Recognition of an Enterococcus SseB domain protein by an antibody Fv

The starting design is an antibody Fv that rests loops from both chains against its target, the enhanced serine sensitivity protein SseB C-terminal domain-containing protein from Enterococcus. All structures and outcomes here are computed predictions, and real binding may differ.

Target: MSIGIPREYPEFFVDKCKKIFKKETKINKAFLLQMVRKNLQKSYLLVIDSKDEDQILPYVSISNKVQKYLGKEDILDIISLNSDFGRNVTKEYNPFYEK

Starting design: VH: QVQLPESGPRLVKPSETLSLTCSVSGESRGGSIYSWTWIRQHPGKGLEWIGNIYFIGRTEYSPSLKTRLTISIDTSKNQFYLRLNSATAADTAVYYCARGRYEKDSDGNYSPVMDVWGQGTTVTVSS VL: DIVMTQSPLSLPVTPGEPASISCRSSQSLVDSDGSNYLDWYLQKPGQSPQLLIYLASNRYSGVPDRFSGSGSGTYFTLKISRVEAEDVGVYYCMQTVEIPYTFGQGTKVEIK

Computed backbone of the complex, before any changes:
């Protein structure tokens, strides 16, 4: 699976995320990537850096707020930047949101 | 160390619901795309993938089980669940839960792998 | 569904000697990234499965270098250069190209 910046960048979704995240005082940074697989819908990866690292960050709540701004068949997954995977996939990219 | 003990009734009657819990301990769940996976192993046979749930609640089900199957997660308890309705003798198996994780290869590609498995729990469906 | 066929199903071995297990898929396991989505697992007696190899040829962390995977498309091989007593168990290949994800029927490796 290749992971990188979306070729068809979802500007509307990103703009909505920026507005929502400005109200979330815990979120410091966010990256948007795309995971590419054969025979797949667009599969987006949202990587979030949060101030409060109590390990109970409710990613389901974030997904519920933002999923509706993607296409019906688009897949969204969310991970923490504070992980080996999150750090590795974002190394060469800039966040779309930074507090 | 990450541990994934499975629990639930060992005996289920035909037509009733098979319900299992996987409890996650020893690692932060907020750190990556993990799929949490149910797999079963029928007596004297190989492994069968049942389905995945991602940390955010999105599910993928084996088409052969999809109409009877629910996988769910409670992130506040670090648990995920298997519910299989209308059990039959064909559902008799050892049930495993597993952690799905993305591993990077030398070419920079990622693969979803099941890197940690529970110890397994035997469920018998019998009158 | 992609059918995964392993050979042999039973493999008696002598410690110190090489072993080879093959896995064939009914369809190509190559995805758009050019990678082969084929994993190998070992289930030792009385234990849960453990990951050995991912993406056909990549050794998972902590797996001894006597294990190697190769192959592409529809035909894959797991090799053990020098079998040790701890290597006994059932070896499974698995594809993760399309749902349902499917396993081979298993190869039981045991000491003669």
């Amino acid at each position: 699976m290749s992971i990188g910046i979306p070729r068809e960048y979802p500007e509307f979704f990103v703009d909505k995320c920026k507005k929502i995240f400005k109200k979330e005082t815990k979120i410091n940074k966010a990256f948007l990537l795309q995971m590419v697989r054969k025979n797949l819908q667009k599969s987006y990866l949202l990587v979030i850096d949060s101030k409060d690292e109590d390990q109970i960050l409710p990613y389901v709540s974030i997904s519920n707020k933002v999923q509706k701004y993607l296409g019906k068949e688009d897949i969204l997954d969310i991970i923490s930047l504070n992980s080996d995977f999150g750090r590795n996939v974002t190394k060469e990219y800039n966040p779309f949101y930074e507090k | 160390q990450v541990q994934l003990p499975e629990s639930g009734p060992r005996l289920v009657k035909p037509s009733e619901t098979l319900s299992l819990t996987c409890s996650v301990s020893g690692e932060s769940r907020g750190g990556s795309i993990y799929s949490w996976t149910w797999i079963r192993q029928h007596p004297g046979k190989g492994l069968e993938w049942i389905g995945n749930i991602y940390f955010i609640g999105r599910t993928e089900y084996s088409p052969s089980l999809k109409t009877r199957l629910t996988i769910s997660i409670d992130t506040s308890k670090n648990q995920f669940y298997l519910r299989l309705n209308s059990a039959t003798a064909a559902d008799t198996a050892v049930y495993y839960c597993a952690r799905g994780r993305y591993e990077k290869d030398s070419d920079g590609n990622y693969s979803p792998v099941m890197d940690v498995w529970g110890q397994g729990t035997t469920v018998t469906v019998s009158s | 569904d992609i059918v995964m066929t392993q050979s042999p199903l039973s493999l008696p071995v002598t410690p110190g000697e090489p072993a080879s297990i093959s896995c064939r898929s009914s369809q190509s396991l190559v995805d758009s990234d050019g990678s082969n989505y084929l994993d190998w697992y070992l289930q030792k007696p009385g234990q849960s499965p453990q990951l050995l190899i991912y993406l056909a040829s990549n050794r998972y962390s902590g797996v001894p270098d006597r294990f190697s995977g190769s192959g592409s498309g529809t035909y894959f091989t797991l090799k053990i250069s020098r079998v040790e007593a701890e290597d006994v168990g059932v070896y499974y290949c698995m594809q993760t190209v399309e749902i349902p994800y499917t396993f081979g029927q298993g190869t039981k490796v045991e000491i003669k």

Numbering is sequential along each chain. Heavy Ile33, Tyr102 and Tyr110 gather around target Phe85, heavy Phe55 lies against target Tyr59, and heavy Arg58 forms a salt bridge with target Asp77. The light chain meets target Met1, Arg37 and Lys38, with light Asp31 pairing with the arginine. This design is the first baseline, and only an improvement replaces it.

Trial 1, heavy G30D + R58G, is predicted to bind more weakly. Heavy Gly30 only grazes target Ser80, whereas heavy Arg58 supplies the salt bridge and leans on target Ile75. Losing the arginine is a plausible cause, but the variant cannot be placed reliably and the mutations are not separated.

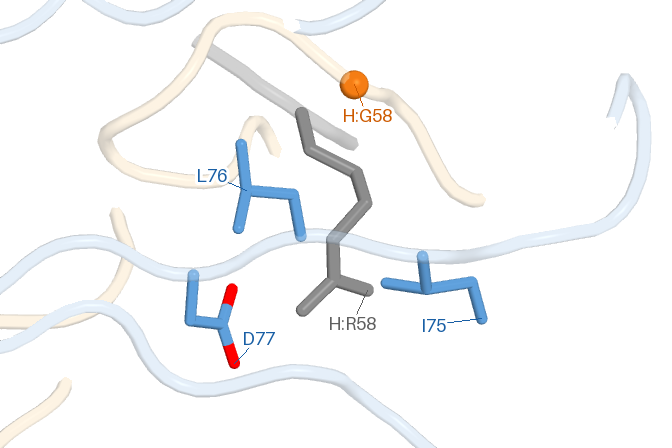
Heavy R58G beside target Ile75, Leu76 and Asp77, with the old side chain gray, the new one orange and target residues blue. Each close-up shows one of several predicted models, with close polar atoms joined by dashes; some don't hold up in repeat predictions, and the text doesn't count them.

Trial 2 combines heavy S32F + light D31R and is predicted to be deleterious. Heavy Ser32 sits loosely near target Ser83 and Phe85, where a ring may not fit, and the light mutation puts a positive charge where an acid faced target Arg37. With no dependable pose for the variant, both explanations remain inferences.

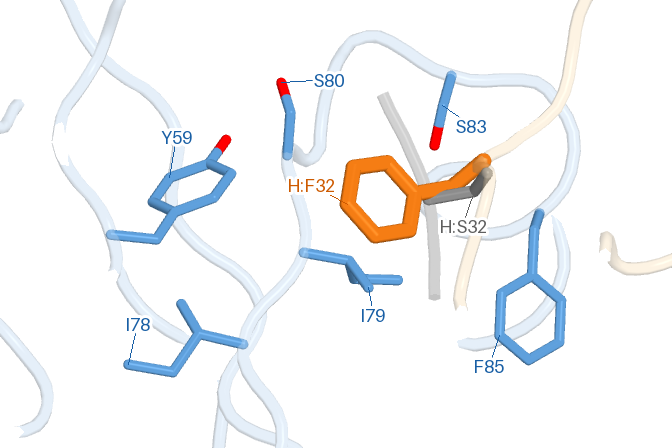
Heavy S32F laid onto the earlier design's pose, near target Ile79, Ser80, Ser83 and Phe85.

With heavy S32D + S111G, trial 3 is predicted to bind much more tightly. Heavy Asp32 turns a glancing contact into packing against target Ser83 and a hydrogen bond to the backbone of target Asp84, an interaction to which a carboxylate is well suited. Heavy position 111 has no steady contact before or after, though glycine may help its loop bend. Neither mutation can take sole credit, and both enter the baseline.

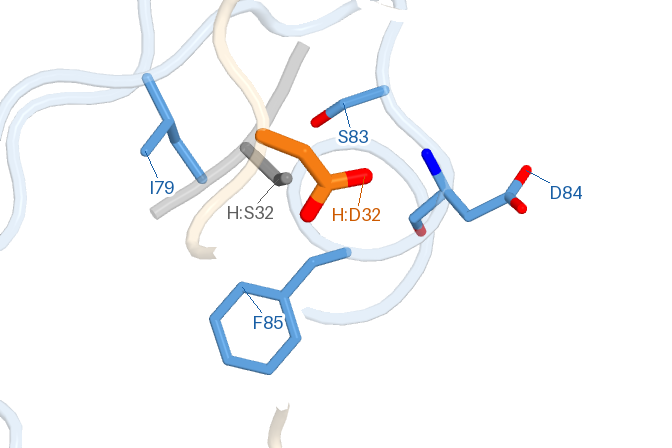
Heavy S32D with target Ile79, Ser83, Asp84 and Phe85.

Trial 4 introduces heavy F55L + Y110F, a pair predicted to be strongly beneficial. Where heavy Phe55 touched target Ile56 and Tyr59, leucine fits against target Pro58 and Tyr59 and forms a main-chain hydrogen bond with the latter. Perhaps the smaller side chain lets the backbones approach. Heavy Phe110 leaves target Met1 and Ile3 to lie along target Asp84, Phe85 and Asn88. Heavy Arg29 and Trp36 also gain contacts with the target loop carrying Asp54 and Ile56. Both mutations are carried forward.

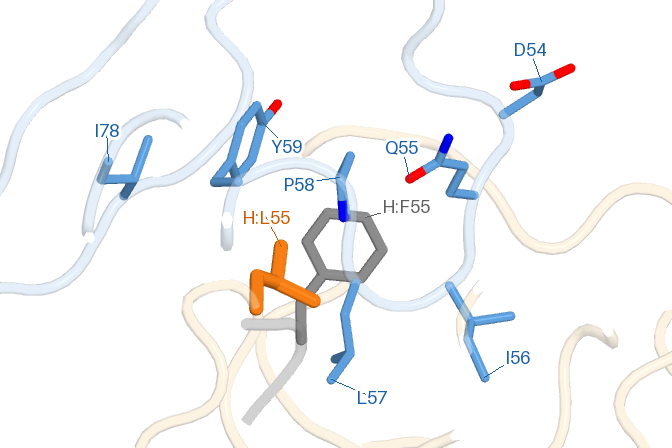
Heavy F55L beside target Ile56, Leu57, Pro58 and Tyr59.

Heavy R58G alone, in trial 5, is predicted to bind far more weakly. Glycine keeps neither the salt bridge to target Asp77 nor the packing against target Ile75, and the Fv shifts. New contacts elsewhere do not compensate, suggesting that arginine, with its charged tip and long hydrocarbon stem, anchors the pose.

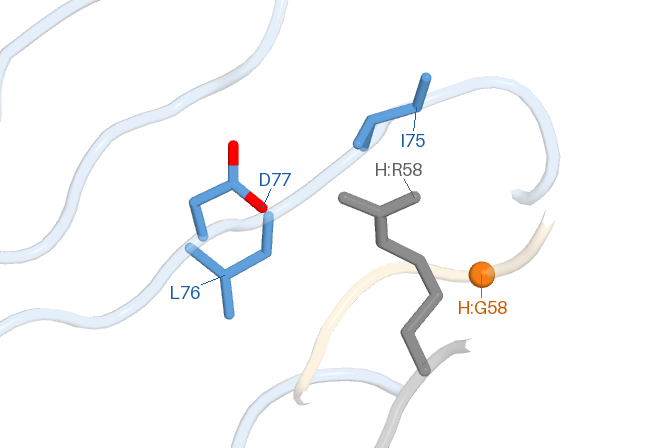
Heavy R58G with target Ile75, Leu76 and Asp77.

For trial 6, heavy R29Y + light S32A, weaker binding is predicted. Tyrosine does not maintain the contact of heavy Arg29 with target Asp54, and heavy Trp36 releases target Ile56. Light Ala32, lacking a hydroxyl, retains none of the serine's hydrogen bonds to target Ser2 and Val36. Either set of losses could be responsible.

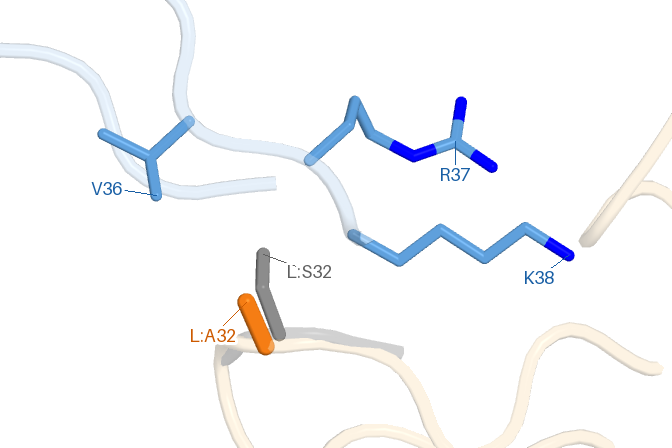
Light S32A near target Val36, Arg37 and Lys38, with the old binder laid onto the new pose.

Trial 7, heavy L55I + light D31W, is predicted to be strongly deleterious. Tryptophan removes the acid that pairs with target Arg37 and bonds to the backbones of target Met1 and Lys38. Isoleucine branches nearer the main chain than leucine and might disturb the hydrogen bond with target Tyr59. No reliable pose emerges to distinguish these possibilities.

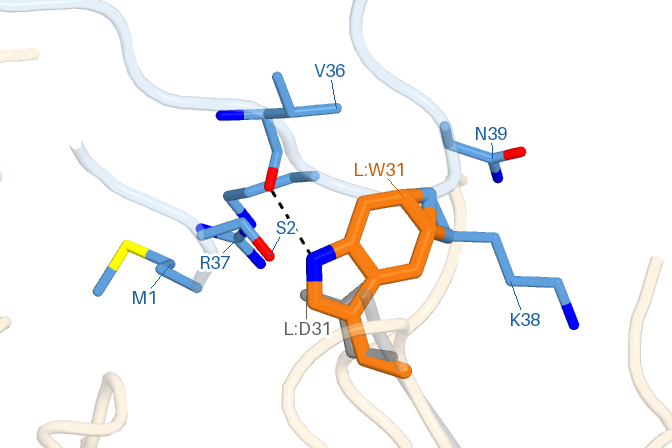
Light D31W among target Met1, Ser2, Arg37 and Lys38.

In trial 8, heavy Y54L + F110Y is predicted to bind more weakly. Heavy position 54 only brushes target Leu57 and Asp77 with either side chain. Heavy Tyr110 keeps the ring's packing and adds hydrogen bonds to target Asp84, while heavy Arg58 slips off target Ile75. These contacts do not clearly explain the result, but extra hydrogen bonds evidently guarantee no gain.

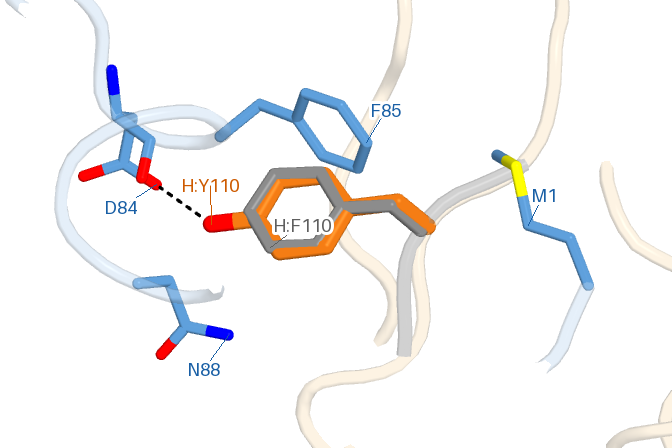
Heavy F110Y with target Met1, Asp84, Phe85 and Asn88.

Trial 9 makes the single mutation heavy I56S, which is predicted to be beneficial. Isoleucine presses against target Ser63, Asp77 and Ile78, whereas serine touches only the last. A small polar residue may sit more comfortably beside the target acid that pairs with heavy Arg58. The serine joins the baseline.

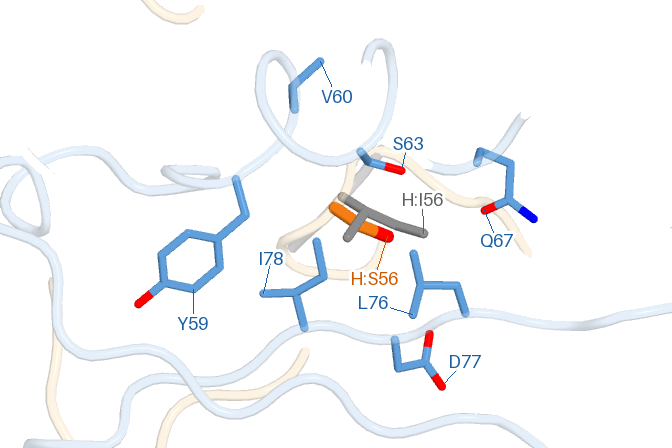
Heavy I56S near target Ser63, Asp77 and Ile78.

Heavy G31S + Y102F, in trial 10, is predicted to be neutral. Heavy Phe102 meets target Met1 and Phe85 just as tyrosine does, so the hydroxyl appears dispensable. Heavy position 31 goes from marginal contact to none that persists, and heavy Arg29 loses contacts along target Asp54 to Ile56 at no evident net cost. The baseline stands.

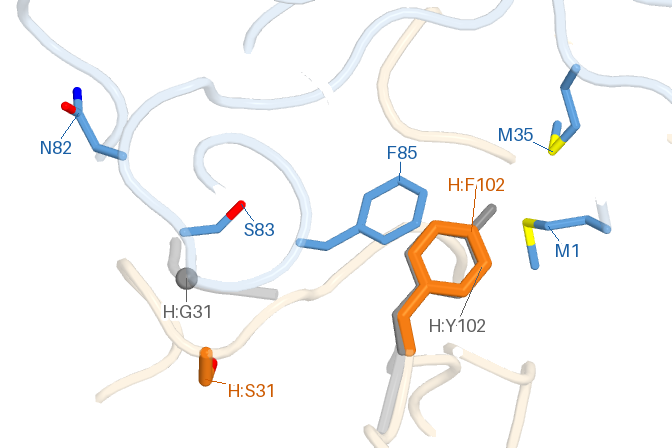
Heavy G31S + Y102F with target Met1, Asn82, Ser83 and Phe85.

Trial 11 pairs heavy L55G + light Y37F and is predicted to be deleterious. Glycine gives up the packing against target Pro58 and Tyr59 along with the main-chain hydrogen bond, suggesting that the side chain helps position that bond. Light Phe37 stays against target Arg37 but cannot hydrogen-bond to the backbone of target Met1. Both changes may contribute.

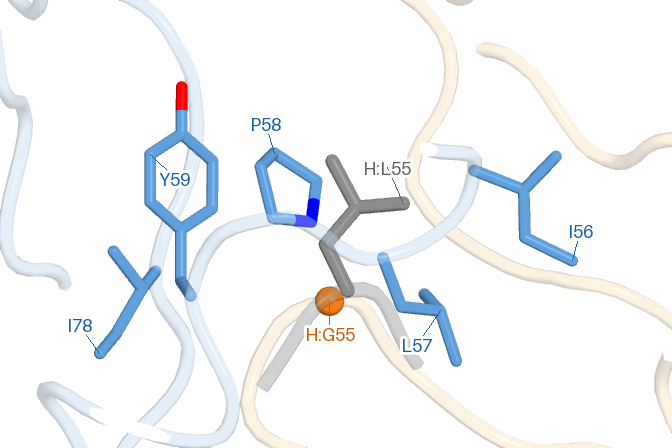
Heavy L55G beside target Leu57, Pro58, Tyr59 and Ile78.

Trial 12, heavy G111I, is predicted to bind much more weakly. Glycine scarcely reaches target Met1, and isoleucine makes no lasting contact. Yet heavy Tyr102 loses its packing against target Met1, and light Tyr37 its packing against target Arg37. The effect is probably indirect, with a bulky branched residue altering the loop's shape.

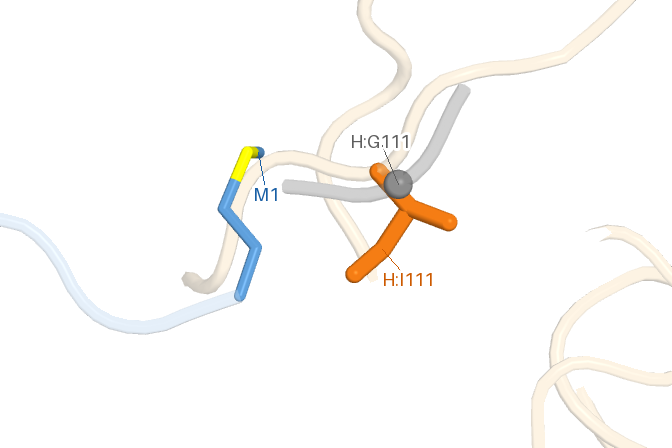
Heavy G111I and target Met1.

Heavy L55Y, in trial 13, is predicted to be deleterious. Tyrosine preserves the leucine's contacts and adds target Leu57, although light Tyr37 no longer rests against target Arg37. The local contacts do not explain the decline, but together with trial 4 it suggests that leucine suits this site better than an aromatic ring.

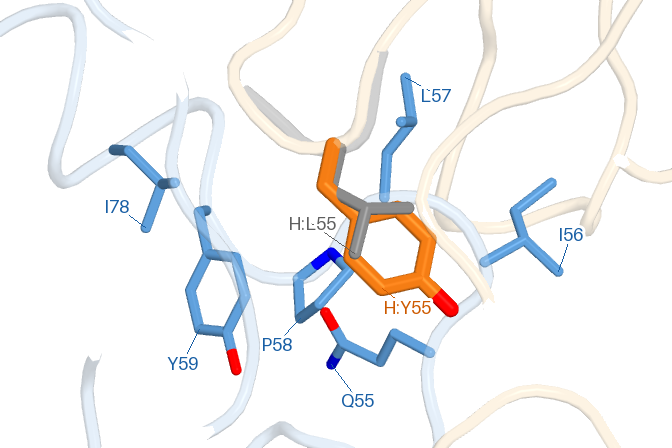
Heavy L55Y beside target Leu57, Pro58 and Tyr59.

With heavy G108F + light Y37H, trial 14 is predicted to bind about as tightly as the baseline. Heavy Phe108 settles against target Asn88, which glycine hardly reached. Light His37 hydrogen-bonds to target Arg37, replacing the tyrosine's packing there and its bond to target Met1. A new salt bridge between light Glu98 and target Lys38 may offset losses at heavy Arg29. Neither mutation is kept.

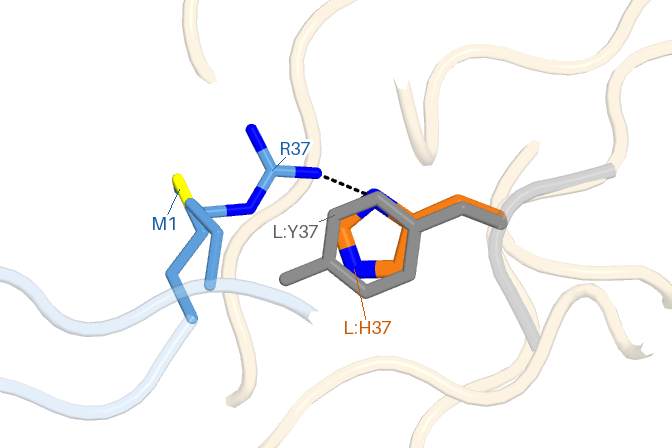
Light Y37H with target Met1 and Arg37.

Trial 15, heavy D32N + light S32L, is predicted to be neutral. Heavy Asn32 retains the aspartate's hydrogen bonds to the backbones of target Asp84 and Phe85 without bringing two acids together, so those bonds may matter more than charge. Light Leu32 trades the serine's hydrogen bonds for packing along target Val36, Arg37 and Lys38. The baseline is unchanged.

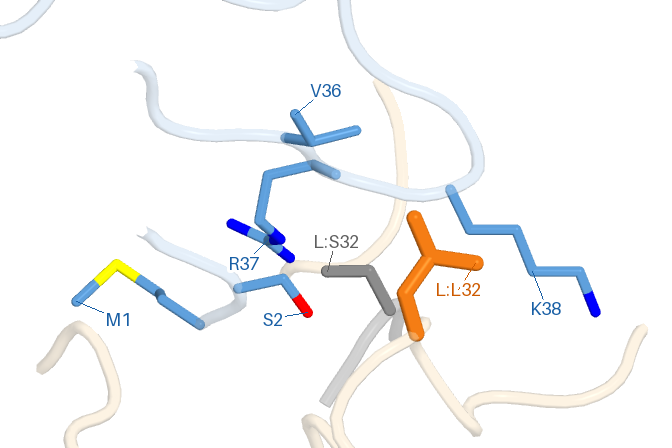
Light S32L among target Ser2, Val36, Arg37 and Lys38.

In trial 16, heavy S56P leaves predicted binding essentially unchanged. Proline keeps the contact with target Ile78 and adds target Asp77. Since it has no hydroxyl, compactness now seems a likelier reason than polarity for serine's advantage over isoleucine. Serine stays.

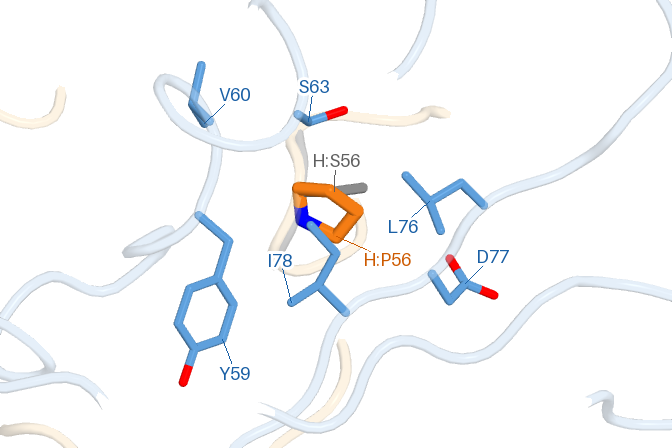
Heavy S56P near target Ser63, Asp77 and Ile78.

The best design is that of trial 9, carrying heavy S32D + F55L + I56S + Y110F + S111G with an unchanged light chain. Its interface is modelled with confidence, and it is predicted to bind far more tightly than the starting design.

Final design: VH: QVQLPESGPRLVKPSETLSLTCSVSGESRGGDIYSWTWIRQHPGKGLEWIGNIYLSGRTEYSPSLKTRLTISIDTSKNQFYLRLNSATAADTAVYYCARGRYEKDSDGNFGPVMDVWGQGTTVTVSS VL: DIVMTQSPLSLPVTPGEPASISCRSSQSLVDSDGSNYLDWYLQKPGQSPQLLIYLASNRYSGVPDRFSGSGSGTYFTLKISRVEAEDVGVYYCMQTVEIPYTFGQGTKVEIK

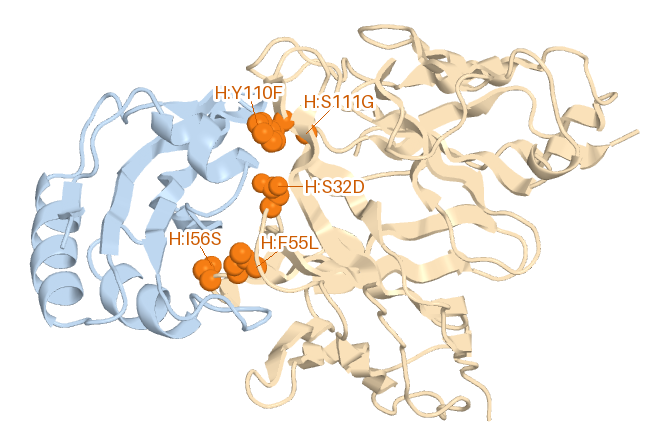
The whole final complex, with the target pale blue, the binder pale orange and side chains that differ from the start as orange spheres.

Against this target, the predictions favor two complementary charges, heavy Arg58 facing target Asp77 and light Asp31 facing target Arg37, though only the first is tested alone. They favor leucine at heavy 55 against target Pro58 and Tyr59, aromatic rings at heavy 102 and 110 around target Phe85, and a hydrogen-bond acceptor such as aspartate or asparagine at heavy 32 for the backbone of target Asp84 and Phe85. Heavy 56 does best with a compact residue and heavy 111 with glycine. Light 32 appears to accept either hydrogen bonding or substantial packing, and light 37 a ring that can hydrogen-bond. The changes to avoid are removing either salt bridge, stripping or enlarging the side chain at heavy 55, and placing branched bulk at heavy 56 or 111.